# Edits to a minibinder against a DNA-binding protein

The starting design is an 87-residue minibinder that sets three helices against a DNA-binding protein, whose sequence here may represent a single domain. All structures and binding outcomes below come from computation, not from measurement.

Target: MSKQTAIRLPDETYERLKALSEGTGRTSAYYIREAIEKHIEDMEDLYLAEEATRQRIANKERTYTLEEVMRDLDLEN

Starting design: SEDEPLTEEERRALIDRLRKLIMVYKALIKKAEEKGDEESKELGIRTKRFAERLLDDLIQKRPVRGAFRKVLIVFLVANQIWAKLKQ

Binder helix 1 lies against the hydrophobic target residues L66, M70, L73 and L75. Helix 2 presents R46, R49 and R53 to an acidic stretch made of target E41, D42, E44 and D45. Helix 3 places I73 against target L46, A49 and E50, then runs past the target loop at T63 and Y64 to reach target D72. Each round edits the best binder so far, the incumbent, and is compared with it.

## Round 1: Q80A+W82Y

Q80A+W82Y is predicted to bind more tightly and becomes the incumbent. Binder A80 gives up glutamine's hydrogen bond to the target A52 backbone and only grazes target A52 and R56. Binder Y82 loses tryptophan's contact with target L73 but keeps the packing on target Y64, V69 and D72 and the hydrogen bond to D72. The contacts do not clearly explain the gain, and neither edit can be credited alone.

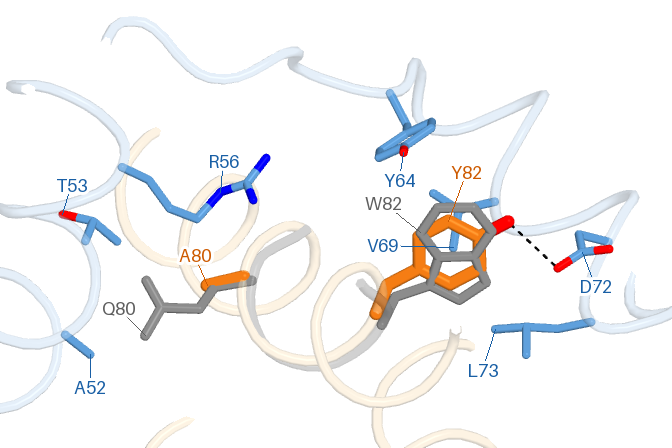
Q80A and W82Y near target A52, R56, Y64 and D72, with old side chains in gray, new ones in orange and target residues in blue. These views use one predicted model apiece and draw its polar contacts as dashes; some don't hold up in repeat predictions, and the text doesn't count them.

## Round 2: R46T+N79Q

R46T+N79Q ranks far worse. In the incumbent, R46 forms a salt bridge with target D45, and N79 hydrogen-bonds to the target Y64 backbone. The variant cannot be placed reliably on the target, so the fate of these contacts is unknown.

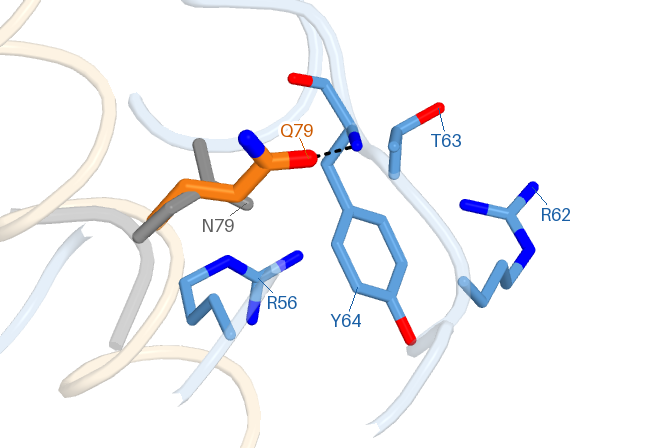
N79Q beside target T63 and Y64.

## Round 3: M23P+R46E

With M23P+R46E, computed binding goes down sharply. Binder P23 loses most of methionine's packing on target M70 and L75. Binder E46 leaves target D45 and L48 for a hydrogen bond with target Y47, and the pose shifts. Proline may disturb helix 1, and glutamate may be repelled by the acidic stretch.

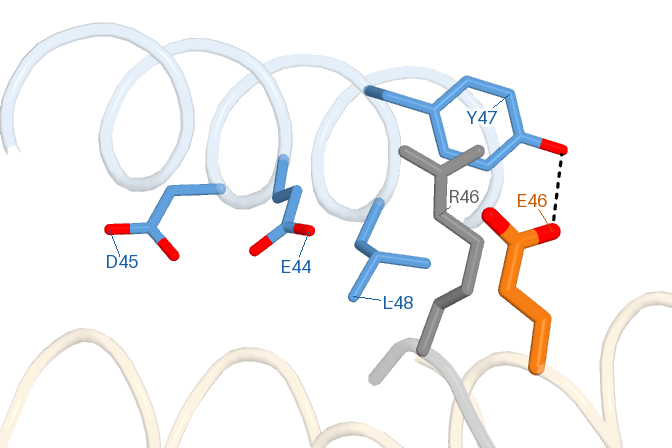
R46E near target E44, D45, Y47 and L48.

## Round 4: I73E+N79V

I73E+N79V is predicted to be very harmful, and no dependable pose emerges. Glutamate puts a charge where isoleucine rests on target L46, A49 and E50, while valine has no side-chain group to hydrogen-bond with the target Y64 backbone. Either could account for the drop.

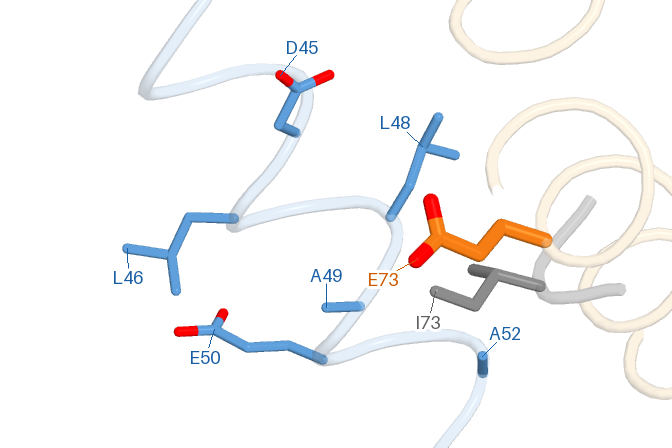
I73E near target L46, A49 and E50.

## Round 5: R46G+R69Y

R46G+R69Y is predicted to be harmless but no improvement, so the incumbent stays. Binder G46 loses the salt bridge to target D45, and binder Y69 replaces the one to target E50 with a hydrogen bond and packing. Neither salt bridge appears essential, although the edits could offset each other.

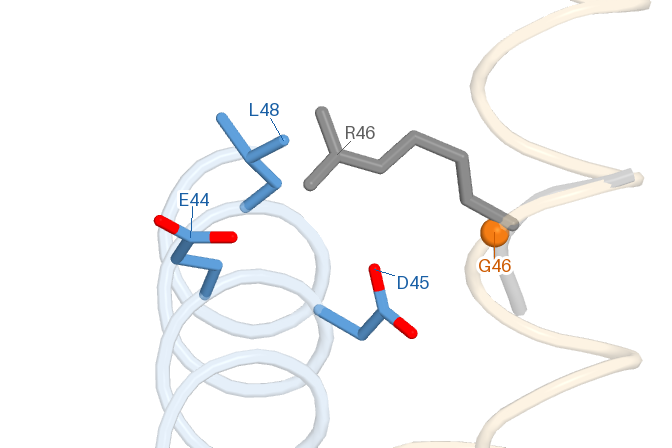
R46G beside target E44, D45 and L48.

## Round 6: M23F+N79Q

The M23F+N79Q variant is predicted to bind more weakly. Binder F23 makes no lasting contact, whereas methionine reaches target M70 and L75. Binder Q79 keeps the hydrogen bond to target Y64, but nearby binder F75 loses target T63, and binder V24 loses target V69. The longer amide may strain the fit at the loop, though the loss at position 23 could also be responsible.

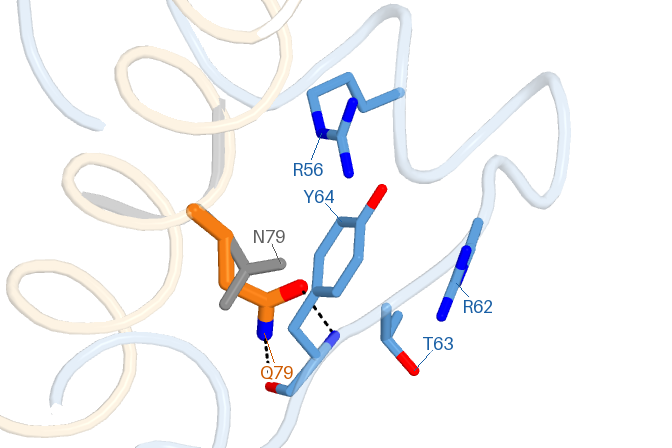
N79Q with target R56, R62, T63 and Y64.

## Round 7: M23R+V77A

Computed binding goes up with M23R+V77A, and both edits are carried forward. Binder R23 leaves target M70, stays against target L75 and adds a hydrogen bond to its backbone. Binder A77 keeps target A49 but releases target T53, and binder K70 now meets target L46. The smaller alanine may let helix 3 settle better, but this round does not separate the edits.

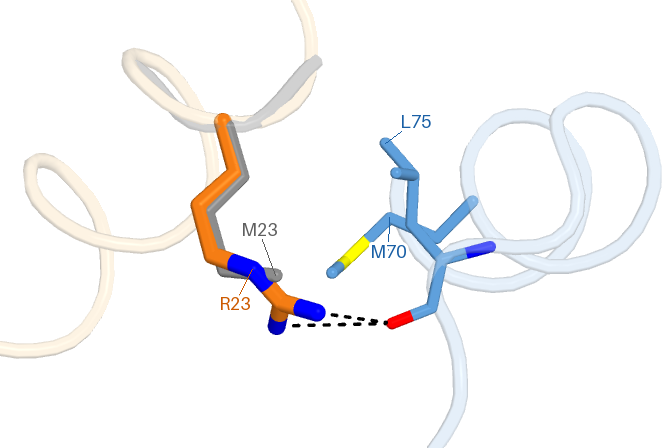
M23R beside target M70 and L75.

## Round 8: E2D+R23M

E2D+R23M ranks about the same and is not adopted. Binder position 2 lies in a loop with no steady target contact before or after. Binder M23 trades the hydrogen bond to target L75 for renewed packing on target M70. Since methionine and arginine seem interchangeable here, V77A is the likelier source of the previous gain.

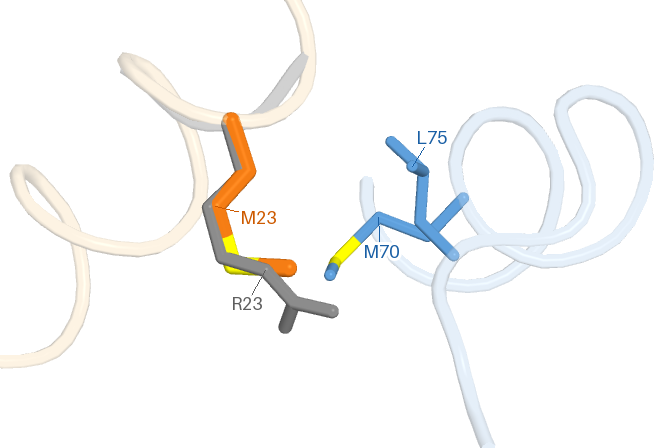
R23M beside target M70 and L75.

## Round 9: L43W+I73H

L43W+I73H is predicted to bind much more weakly. Binder W43 adds target L48 to its contact with target A52, while binder R46 loses its hold on that leucine. Binder H73 keeps target L46 and E50 but loses target A49. A polar ring probably fits this largely hydrophobic patch poorly, and tryptophan's bulk may add to the cost.

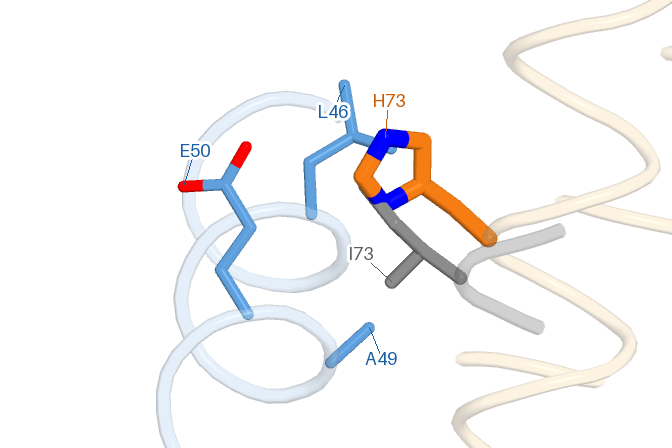
I73H against target L46, A49 and E50.

## Round 10: R49Y+I73F

R49Y+I73F sends computed binding far down. Binder Y49 loses the salt bridge to target D45 and only brushes the acidic stretch. Binder F73, like histidine, loses target A49, which suggests that shape matters here as well as hydrophobicity. The share due to the lost charge is unresolved.

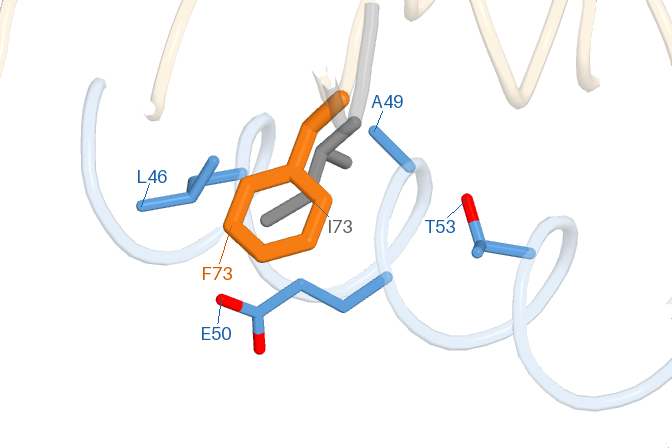
I73F against target L46, A49, E50 and T53.

## Round 11: Q60R+K70M

Q60R+K70M is predicted to be helpful and gives the new incumbent. Binder position 60 has no stable target contact in either form. Binder M70 lies on target L46 as lysine does, and an uncharged side chain plausibly suits that leucine better. Binder R60 could still contribute through longer-range attraction to the acidic target.

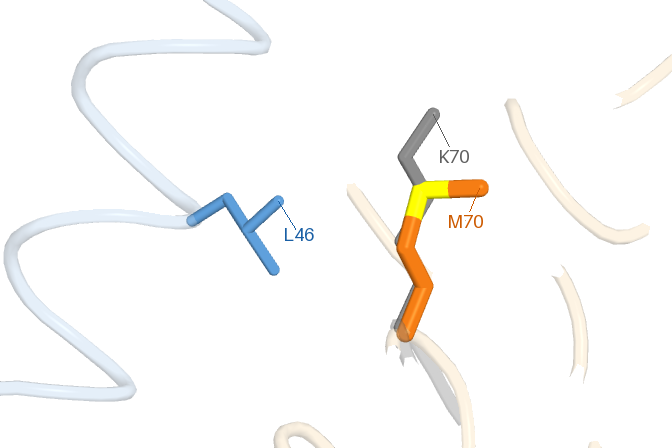
K70M beside target L46.

## Round 12: R23L+N79L

The design with R23L+N79L ranks much worse. Binder L23 loses the hydrogen bond to target L75 and hardly reaches it. Binder L79 still lies against target T63 and Y64 but cannot bond to the backbone. Because round 8 tolerates losing the bond at position 23, the loss at 79 is the stronger suspect.

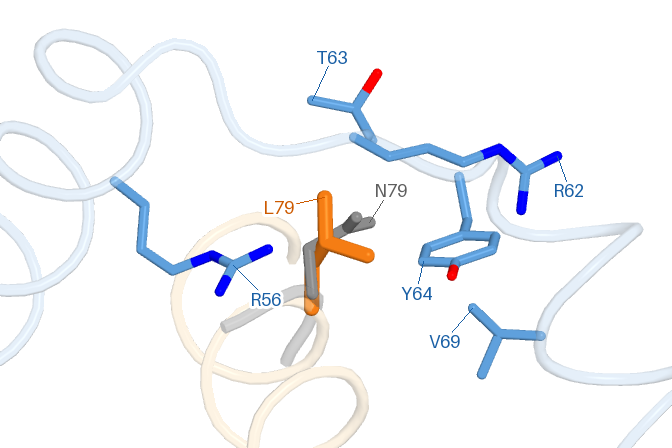
N79L near target T63, Y64 and V69.

## Round 13: L43I+N79D

L43I+N79D is predicted to bind far more weakly. Binder I43 retains target L48 and A52, and binder D79 keeps a hydrogen bond to the target Y64 backbone while adding a salt bridge to target R56. Elsewhere, binder A27 and F75 lose target L73 and T63, respectively. These contacts do not readily explain so large a drop, though partly burying a charge may be costly.

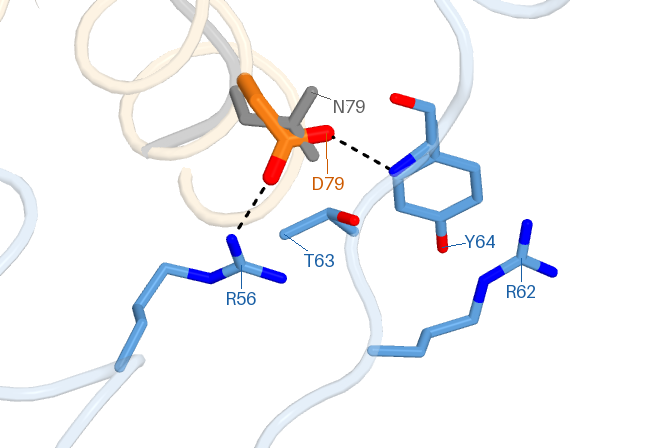
N79D near target R56, T63 and Y64.

## Round 14: R46H+N79W

Computed binding goes down steeply for R46H+N79W, which yields no trustworthy pose. Histidine is unlikely to maintain the salt bridge with target D45, but glycine also loses it in round 5 with no net penalty. The more probable problem is tryptophan's bulk against the target loop.

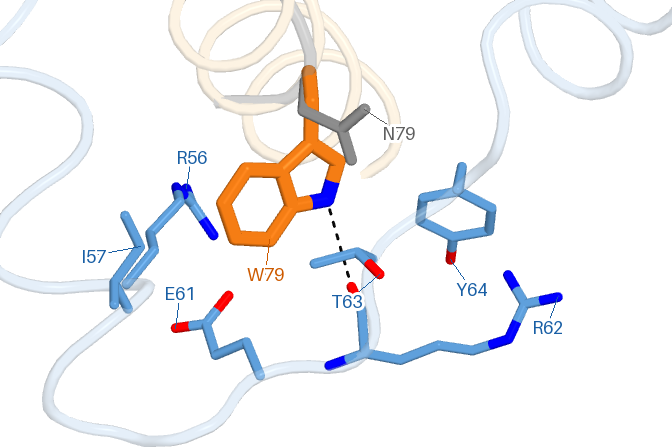
N79W among target R56, I57, T63 and Y64.

## Round 15: L21R+I73H

L21R+I73H is predicted to be strongly harmful, and its placement on the target is uncertain. In the incumbent, L21 rests on target L66, and I73 on target L46, A49 and E50. Both edits put polar groups into hydrophobic contacts, so both may contribute.

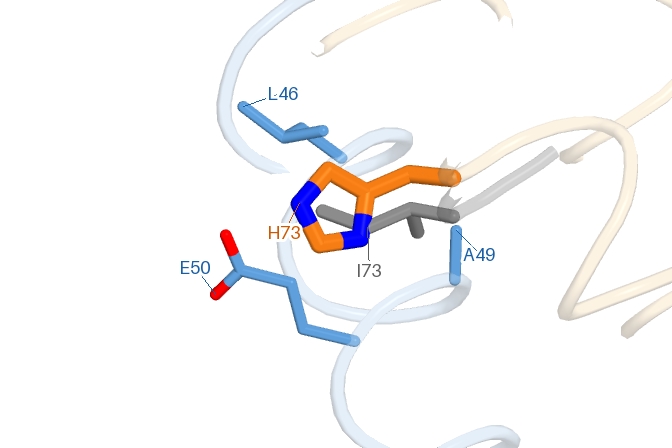
I73H near target L46, A49 and E50.

## Round 16: V24L+F50M

V24L+F50M ranks far worse. Binder L24 keeps target V69 and reaches target L75, but binder R23 loses its packing on that leucine, and binder A27 and K31 lose target L73. Binder M50 stays on target L46 while exchanging target D42 for D45. The larger leucine may push helix 1 away, and losing the aromatic ring may loosen helix 2.

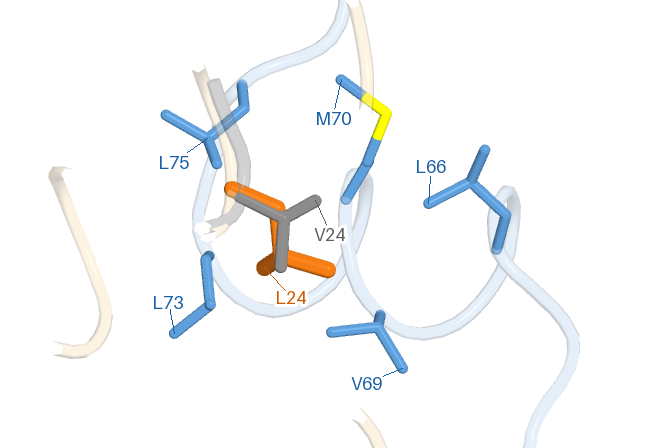
V24L among target L66, V69, L73 and L75.

## Round 17: M70K+A77V

M70K+A77V, which restores two starting residues, is predicted to bind more weakly and is not kept. Binder K70 only skims target L46, while binder V77 regains target T53. The result fits a preference for methionine at 70, alanine at 77 or both, without separating them.

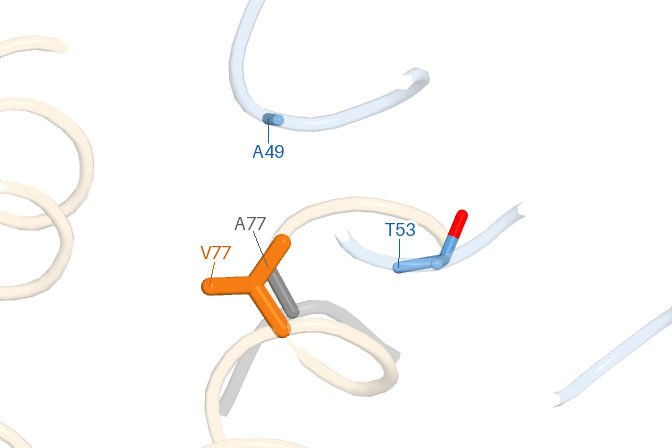
A77V beside target A49 and T53.

## Final design: M23R+Q60R+K70M+V77A+Q80A+W82Y

The best design is the incumbent from round 11, which also carries the edits of rounds 1 and 7. It ranks far better than the start, and its interface is predicted with confidence.

Final design: SEDEPLTEEERRALIDRLRKLIRVYKALIKKAEEKGDEESKELGIRTKRFAERLLDDLIRKRPVRGAFRMVLIVFLAANAIYAKLKQ

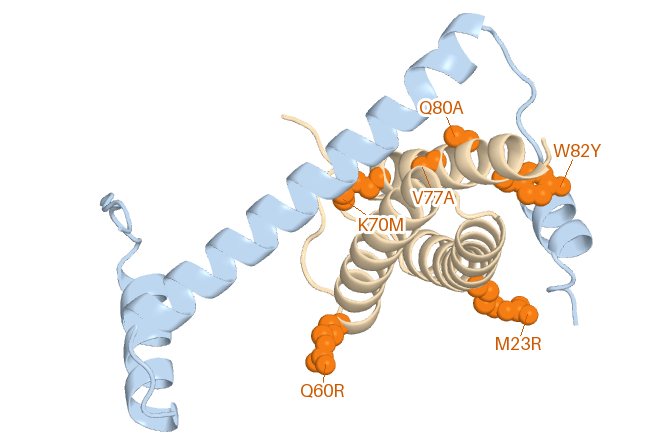
The final complex, with the target in pale blue, the binder in pale orange and side chains that differ from the start as orange spheres.

## What this target wants from a binder

The predictions favor a closely fitted helix 3, with isoleucine at binder position 73 against target L46 and A49, and asparagine at 79 bonded to the target Y64 backbone. Every variant that replaces either ranks worse, although each carries a second edit. The favored design also has methionine at 70 on target L46, a small alanine at 77 on target A49, alanine at 80, and tyrosine at 82, which both packs and bonds to target D72.

On helix 1, the predictions favor keeping binder L21 and V24 against the target's hydrophobic patch, with arginine or methionine at 23. On helix 2, they favor keeping binder F50 on target L46, and binder R49 and R53 opposite the acidic stretch, though R53 is never varied. The salt bridges of binder R46 and R69 appear more dispensable.

The changes to avoid, going by these paired edits, are rings or a negative charge at binder position 73, and longer, hydrophobic or acidic side chains at 79. Proline at 23, added bulk at 24 and glutamate at 46 also accompany large predicted losses.